# Antibody Fv mutations against an Agrococcus DUF2470 protein

A helical histidine, met by both CDR-H1 and CDR-H2 of the starting Fv, marked the site on the DUF2470 domain-containing protein from Agrococcus. All structures and binding effects described here were computed rather than measured.

Target sequence: MTFRYTDDVIEAVVHHMNGDHGDDQLAIVREHARPDAASATLVTLGADGLGFDVEVPEGPELVTERVTVAWPMPIAERADIRRAVVALMPRENTD

Starting design: VH: QVQLVQSGAEVKKPGSSVKVSCKASGGSFSTKVFHWVRQAPGQGLEWIGRIDPLLEAINYNQKFKGRATITADKSTSTAYMELSSLRSEDTAVYYCARPPNDGTQVFAYWGQGTLVTVSS VL: QIQLTQSPSSLSASVGDRVTITCSASSSSNNLYWYQQKPGKAPKAWIYYISNLQSGVPSRFSGSGSGTDYTLTISSLQPEDFATYYCQQIYLRLATFGGGTKVEIK

A model of the two together, with the target as the first chain:
Amino acid sequence: MTFRYTDDVIEAVVHHMNGDHGDDQLAIVREHARPDAASATLVTLGADGLGFDVEVPEGPELVTERVTVAWPMPIAERADIRRAVVALMPRENTD
Amino acid sequence: QVQLVQSGAEVKKPGSSVKVSCKASGGSFSTKVFHWVRQAPGQGLEWIGRIDPLLEAINYNQKFKGRATITADKSTSTAYMELSSLRSEDTAVYYCARPPNDGTQVFAYWGQGTLVTVSS
Amino acid sequence: QIQLTQSPSSLSASVGDRVTITCSASSSSNNLYWYQQKPGKAPKAWIYYISNLQSGVPSRFSGSGSGTDYTLTISSLQPEDFATYYCQQIYLRLATFGGGTKVEIK
Repeated sequence: MTFRYTDDVIEAVVHHMNGDHGDDQLAIVREHARPDAASATLVTLGADGLGFDVEVPEGPELVTERVTVAWPMPIAERADIRRAVVALMPRENTD
Repeated sequence: QVQLVQSGAEVKKPGSSVKVSCKASGGSFSTKVFHWVRQAPGQGLEWIGRIDPLLEAINYNQKFKGRATITADKSTSTAYMELSSLRSEDTAVYYCARPPNDGTQVFAYWGQGTLVTVSS
Repeated sequence: QIQLTQSPSSLSASVGDRVTITCSASSSSNNLYWYQQKPGKAPKAWIYYISNLQSGVPSRFSGSGSGTDYTLTISSLQPEDFATYYCQQIYLRLATFGGGTKVEIK
């Protein structure tokens, strides 16, 4: 069965990630899409992955670009979104 | 408005465990991260770790890995921190804390603190 | 993985003095915060994102930072400013507090 990305799921994930994980989101975008990104805001998610609005340098200016970071695993249930987001986050350095 | 109410003071023997609770009200529990911080008498603040109930993800200060266990119960809006193999230097006030709803990560809300005394 | 060195560990000053507390971090980040703590009480959020005052914080307080060096300044110390001040940095889900600065008023 294919997981359905309802508005409620999208809104909850977007709100939480922008609220509590802003530095993680920038790191995700820098690693998987735009190493030169200055900012990243999650705006949606779907079957193709996490959709970000990203500010990137273009000459002396910053411009906004839509960037999709693909899921690192299949998404079949809500719990897979949690696992996928955690898997995308930079690993914390440990001794 | 957000309130964090912690469990009461505890007296423990070395080698035992303690589990401190932090019940949240006045805001959505499952959409915010919760932090644990301790302060030994006359000492500074020491971060123990955090839990993200939405992502079901936990991060620890390396110093406490293996001894601290942070959990959450969404149905009761309660976060927990358990510290095992207690020693006298674990005597401290233990706080829970969380950020505001405005997207900053500052610890805007603090519980009242739970004194844990470890003595023989 | 962030290391914060806060100085001085304590200071004593007169009412009306300008007081400066420093915090040096192992990395540069806008996720630098200051807390005020009075004896027997939980810490209070005081300054967020280096320089923004929390609601209710008097305008005599300010924060600044450049690179890895950050300061909290009290322009004219008042008796109610007796407290310990902590800096804190958050990086990739890990938080670190500075060692604290106890401000005593003569």

HC and LC denote the binder's heavy and light chains, and numbering is sequential along each chain. The histidine, target H16, hydrogen-bonded to HC D52 and lay against HC L54 and L55. Salt bridges joined HC K32, HC E56 and LC R93 to target D20, R82 and D24, respectively. Each variant was built from and compared with the template, the best design up to that point.

## HC D52S

HC D52S weakened the modelled interaction. In CDR-H2, the aspartate had hydrogen-bonded to target H16 and H21, which the shorter, neutral serine may be unable to bridge. The variant could not be placed reliably on the target.

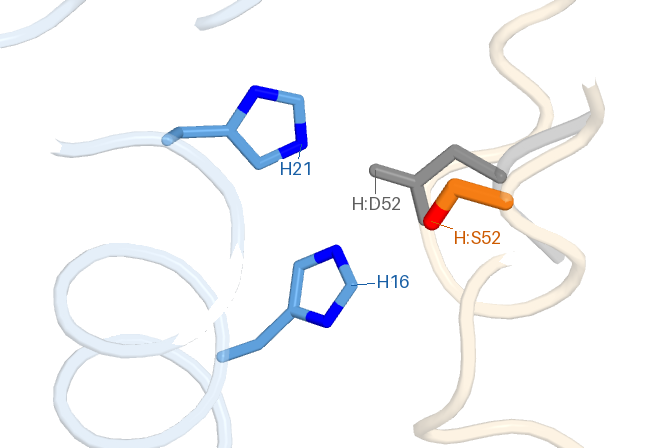
HC D52S overlaid on the template pose, with the old side chain gray, the new one orange, and target H16 and H21 blue. The close-ups each come from a single predicted structure, whose polar contacts are dashed; the description keeps to bonds found in a majority of the models.

## HC D52V, HC Q105D and LC R93F

Combining HC D52V, HC Q105D and LC R93F gave a weaker modelled interaction, with no dependable pose. Valine could not supply the hydrogen bonds to the target histidines, nor phenylalanine the salt bridge to target D24. The new CDR-H3 aspartate may also have repelled target D20 and D23.

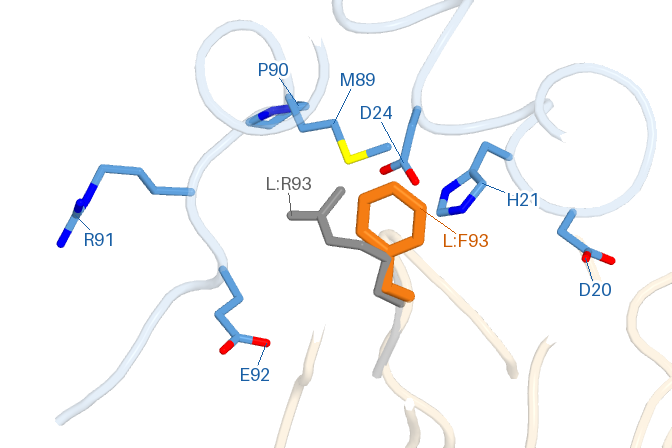
LC R93F overlaid on the template pose near target H21, D24, M89 and P90.

## HC L54F

With HC L54F, the modelled interaction became much stronger. Leucine had packed only against target H16, whereas phenylalanine also reached A12 and V13, suggesting that the broad ring covered more of the helix face. Neighbouring HC L55 gained contact with target V86. This variant became the template.

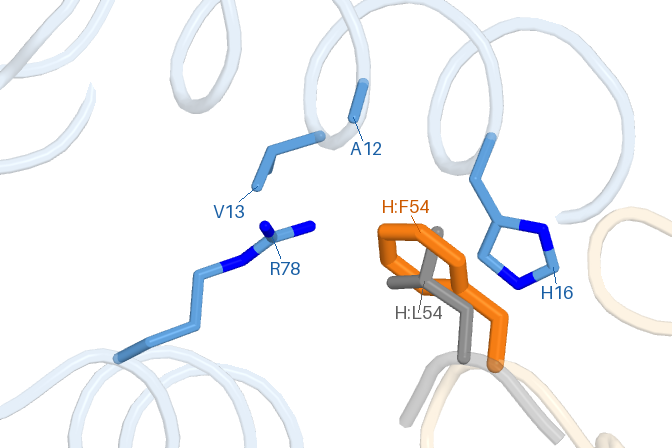
HC L54F beside target A12, V13, H16 and R78.

## HC D52P, HC L55K and LC Y91L

HC D52P, HC L55K and LC Y91L greatly weakened the modelled interaction and left the pose uncertain. Proline removed the carboxylate serving the target histidines, while lysine brought charge to a largely nonpolar patch around target M17, V85 and V86. Either could have been costly. LC Y91 had only grazed target D23.

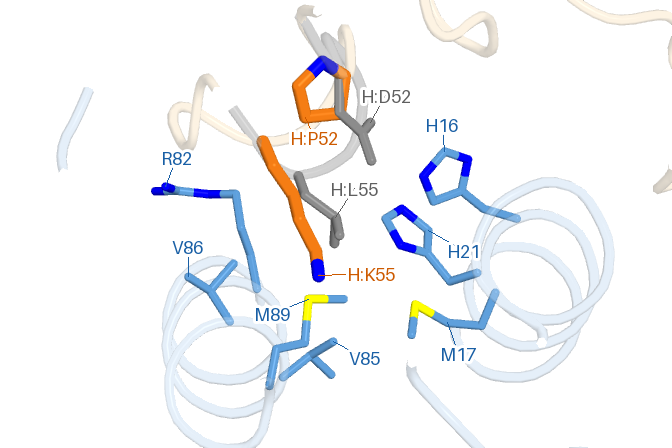
HC L55K and D52P overlaid on the template pose near target H16, M17, H21 and V85.

## HC L55F, HC T104S and LC L92V

The modelled interaction was weaker with HC L55F, HC T104S and LC L92V. Phenylalanine added contact with target M89, but HC E56 stopped packing against target R82, perhaps reflecting crowding. LC V92 reached target E92 but lacked the backbone hydrogen bond to D23, and HC S104 lost a marginal contact with target G19.

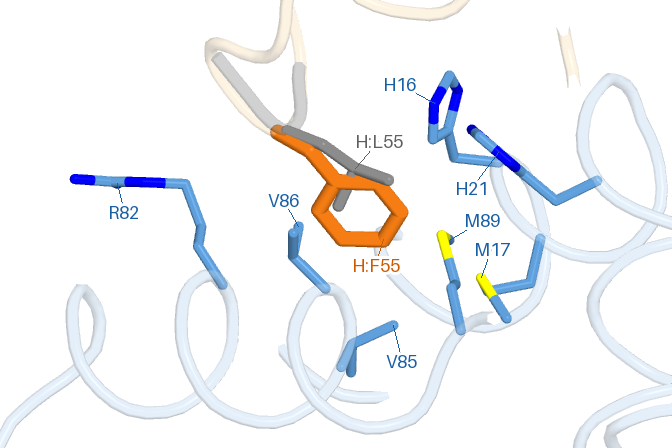
HC L55F among target M17, H21, R82, V85, V86 and M89.

## HC A57L, HC I58T and HC D102S

Together, HC A57L, I58T and D102S strengthened the modelled interaction. Leucine packed against target V86, which alanine had scarcely reached, while the other two positions made no lasting contact. Framework HC K65 gained a salt bridge to target E92, and HC L55 exchanged target V86 for M89. Added hydrophobic contact was a plausible contributor, although no mutation was isolated. All three were carried forward.

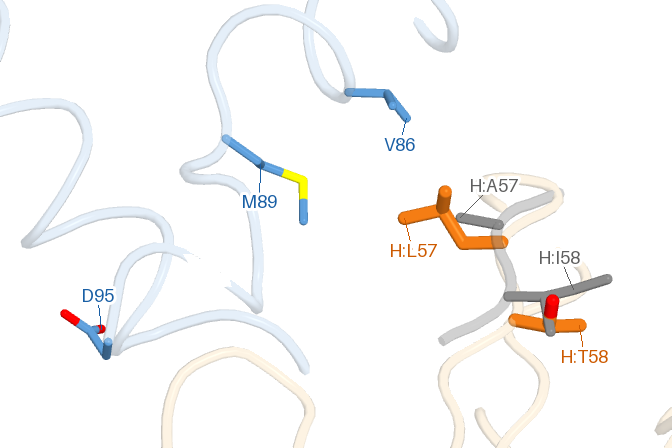
HC A57L and I58T with target V86, M89 and D95.

## HC S102E

HC S102E left the modelled interaction essentially unchanged and was not retained. Glutamate merely brushed target H15, consistent with a peripheral position in CDR-H3. A new salt bridge from HC K65 to target D95 brought no evident benefit.

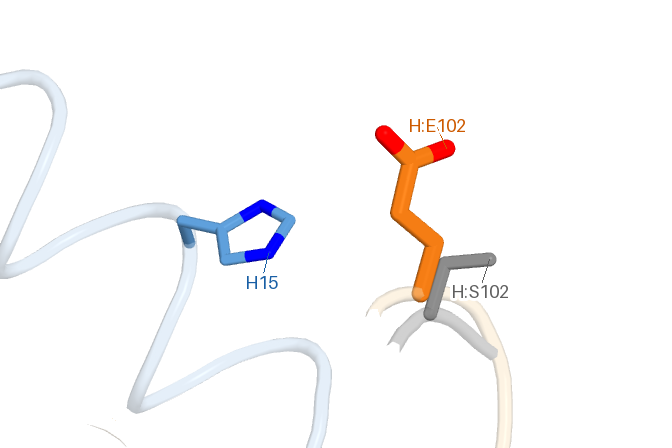
HC S102E near target H15.

## LC R93K

LC R93K made the modelled interaction much weaker. In CDR-L3, lysine kept the salt bridge to target D24 and added one to E92, but lost the hydrogen bond to the P90 backbone. HC K65 also lost its bridge to target E92. Positive charge alone apparently could not replace the hydrogen-bonding geometry of arginine's guanidinium group.

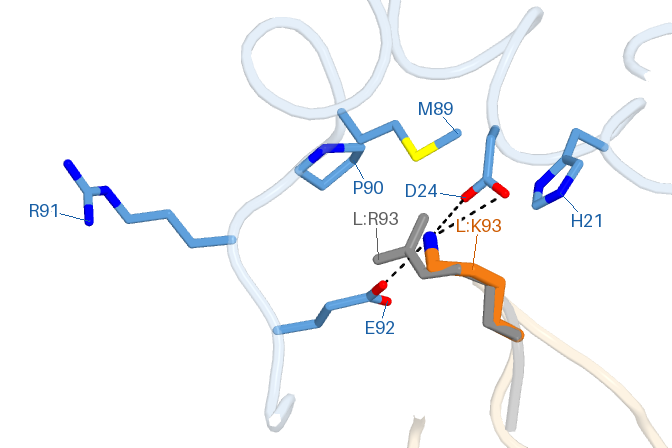
LC R93K with target H21, D24, M89, P90 and E92.

## HC K32R, HC L55F and HC N59Q

A weaker modelled interaction followed HC K32R, L55F and N59Q. Arginine added a hydrogen bond to the target G19 backbone, and phenylalanine reached target R82 and V86, but glutamine lost the hydrogen bond to target E92. That loss, or a poor fit of the ring, may have outweighed the added contacts.

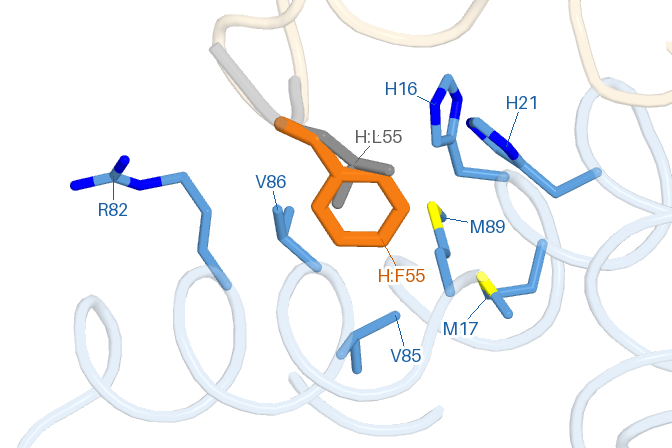
HC L55F beside target H16, M17, R82, V85 and V86.

## HC L55V, LC Y91R and LC L92K

HC L55V, LC Y91R and LC L92K sharply weakened the modelled interaction, and no reliable pose emerged. Valine may have been too short to span target M17, V85 and M89. Lysine replaced a leucine that had rested against target D23, D24 and P90, and extra positive charge near those acids evidently did not compensate.

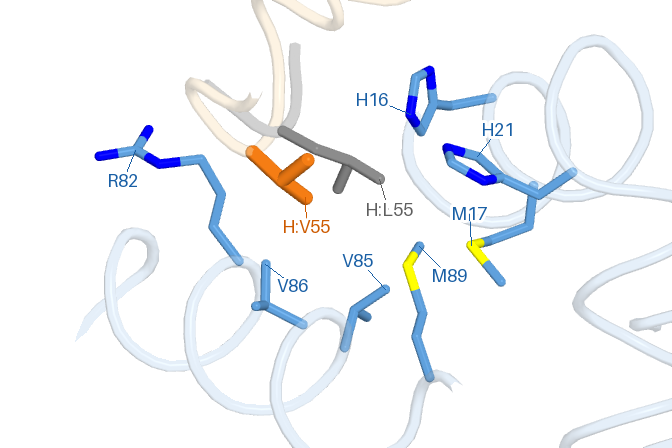
HC L55V with target H16, M17, H21, V85 and M89.

## HC D52Q

After HC D52Q, the modelled interaction was far weaker and the binding geometry unresolved. Glutamine can form hydrogen bonds but is longer and uncharged, suggesting that target H16 and H21 favored aspartate's particular reach, its charge, or both.

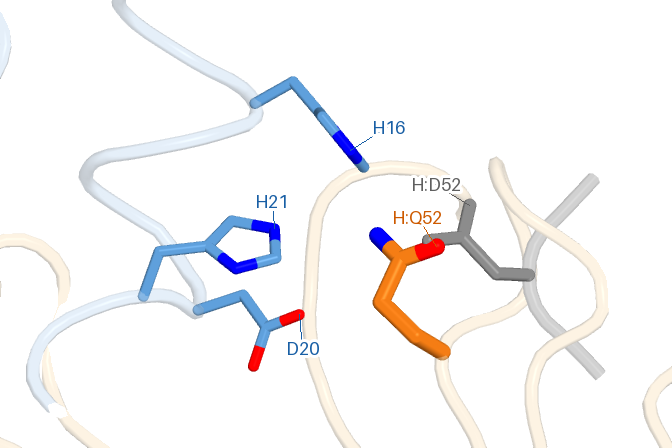
HC D52Q near target H16, D20 and H21.

## HC T31D, HC T58I and LC L92T

The modelled interaction grew stronger with HC T31D, HC T58I and LC L92T. HC D31 kept the backbone hydrogen bond to target H16, and the restored HC I58 just reached target E92. LC T92 gave up contacts with target D23 and D24 but hydrogen-bonded to the target N93 backbone, as did LC Q1. Closer engagement of this target loop may have helped, though individual effects were not separated. The variant became the template.

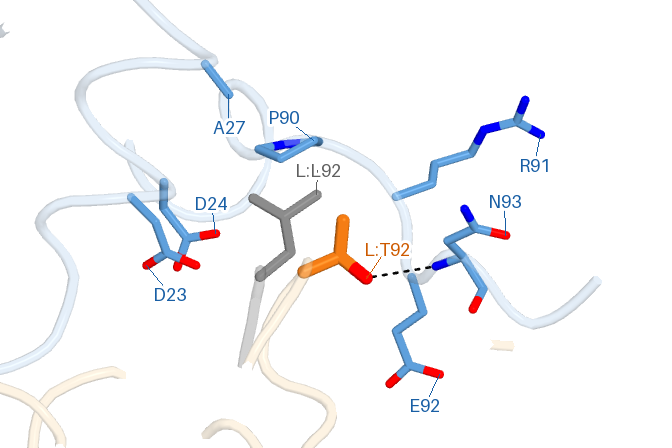
LC L92T with target D23, D24, P90, E92 and N93.

## HC F54L

The reversion HC F54L greatly weakened the modelled interaction. Contact with target A12 and V13 disappeared, and HC L55 lost target M17 and M89. The ring thus appeared both to cover the helix and to help seat its neighbour.

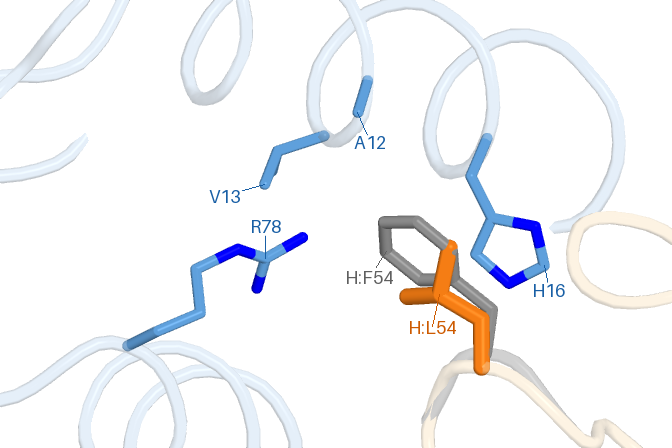
HC F54L beside target A12, V13, H16 and R78.

## LC Y91W

LC Y91W made little difference to the modelled interaction and was not kept. Both aromatic side chains lay against target N93, so the larger ring found no new partner. LC N31 lost its packing against target D23.

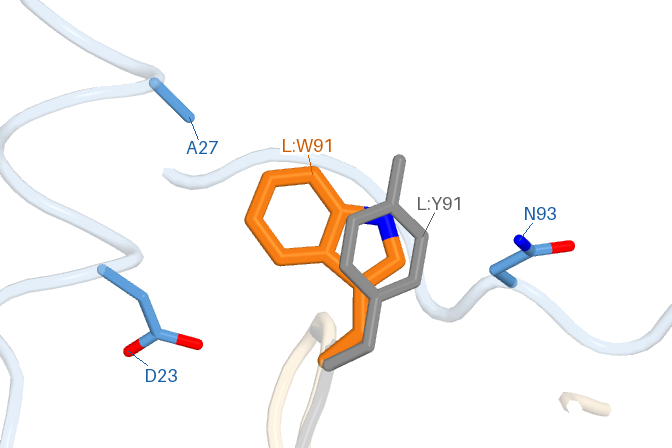
LC Y91W near target D23, A27 and N93.

## HC D52Y, HC F54N and HC G103Y

HC D52Y, F54N and G103Y produced a far weaker modelled interaction, without a trustworthy pose. Both the carboxylate and the phenyl ring that had met target H16 were replaced. Tyrosine in place of glycine may additionally have crowded target N18 and G19.

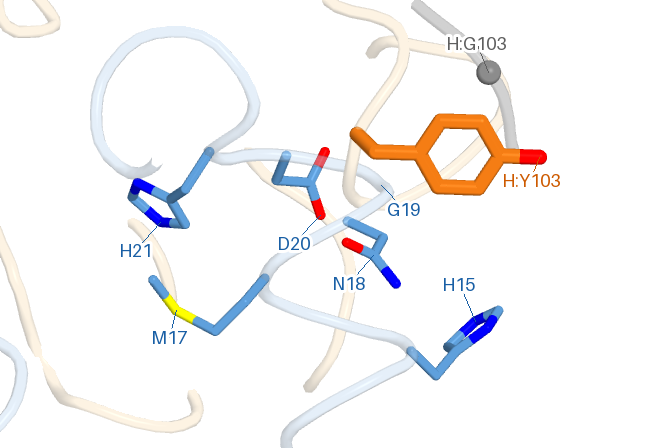
HC G103Y overlaid on the template pose near target H15, N18, G19 and D20.

## HC F54D, HC N101Q and LC N31K

With HC F54D, HC N101Q and LC N31K, the modelled interaction weakened substantially and the placement became doubtful. Aspartate was probably ill suited to nonpolar target A12 and V13, while lysine replaced a CDR-L1 hydrogen-bond partner of target D23. HC N101 had only skimmed target H15.

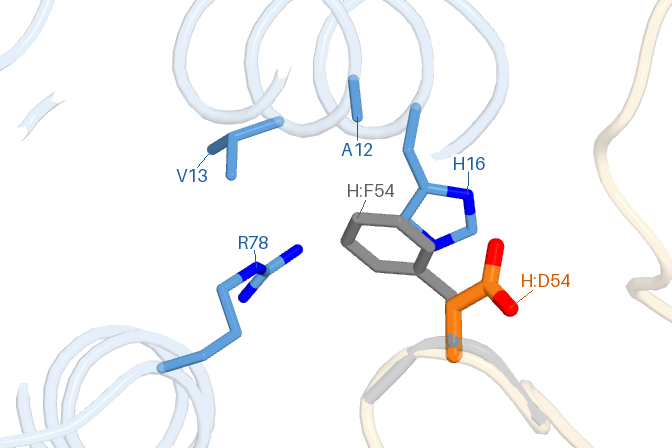
HC F54D with target A12, V13, H16 and R78.

## HC F54M, LC I90K and LC R93V

HC F54M, LC I90K and LC R93V left the modelled interaction much weaker. Methionine, like leucine, reached only target H16. Valine lay against target P90 and E92, abandoning arginine's contacts with H21, D24 and M89. New salt bridges from LC K90 to target D23 and from HC R50 to target D24 apparently could not offset these losses.

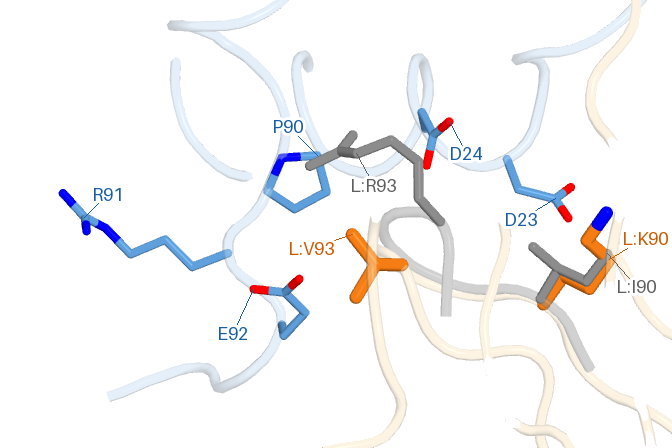
LC R93V and I90K near target D23, D24, P90 and E92, with the template overlaid on the new pose.

## HC Q105K

HC Q105K weakened the modelled interaction. Glutamine had packed against target D20 and hydrogen-bonded to D23, whereas lysine made only a salt bridge to D23. LC Q1 and Y91 lost contacts with target N93, and HC D52 came close to the like-charged target D20, suggesting an unfavorable shift across the interface.

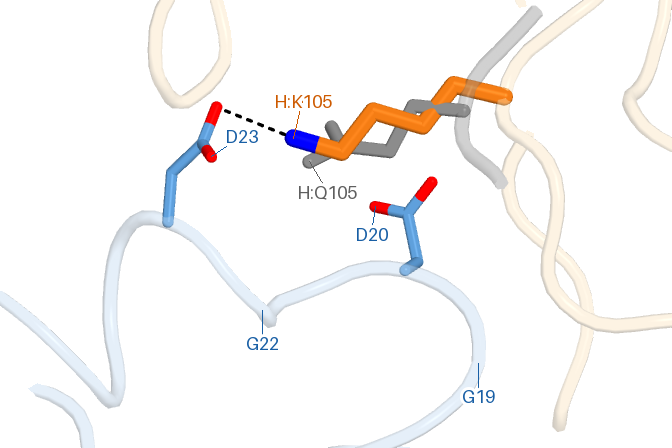
HC Q105K beside target G19, D20, G22 and D23.

## Final design and target preferences

The best design carried HC T31D, L54F, A57L and D102S with LC L92T. Its modelled interaction was much stronger than that of the starting Fv, and its interface was predicted with confidence.

Final design: VH: QVQLVQSGAEVKKPGSSVKVSCKASGGSFSDKVFHWVRQAPGQGLEWIGRIDPFLELINYNQKFKGRATITADKSTSTAYMELSSLRSEDTAVYYCARPPNSGTQVFAYWGQGTLVTVSS VL: QIQLTQSPSSLSASVGDRVTITCSASSSSNNLYWYQQKPGKAPKAWIYYISNLQSGVPSRFSGSGSGTDYTLTISSLQPEDFATYYCQQIYTRLATFGGGTKVEIK

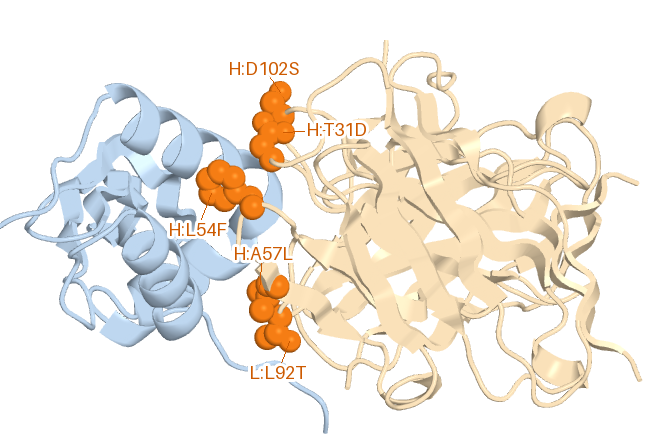
The final complex, with the target pale blue, the binder pale orange and side chains that differ from the start as orange spheres.

The predictions most clearly favored phenylalanine at HC 54 over target A12, V13 and H16, aspartate at HC 52 between target H16 and H21, and arginine at LC 93 linking target D24 and the P90 backbone. They also preferred glutamine to lysine at HC 105. Combined mutations gave more tentative support to leucines at HC 55 and 57 on the target's nonpolar patch, and to HC N59 and LC T92 as hydrogen-bond partners for target E92 and N93. HC 102 and LC 91 each tolerated the single mutation tested.

The predictions argued against replacing HC D52 or LC R93, removing the ring at HC 54 and, less certainly, resizing or charging HC 55. Extra salt bridges were no substitute for established packing and hydrogen bonds, even beside the target's acidic residues.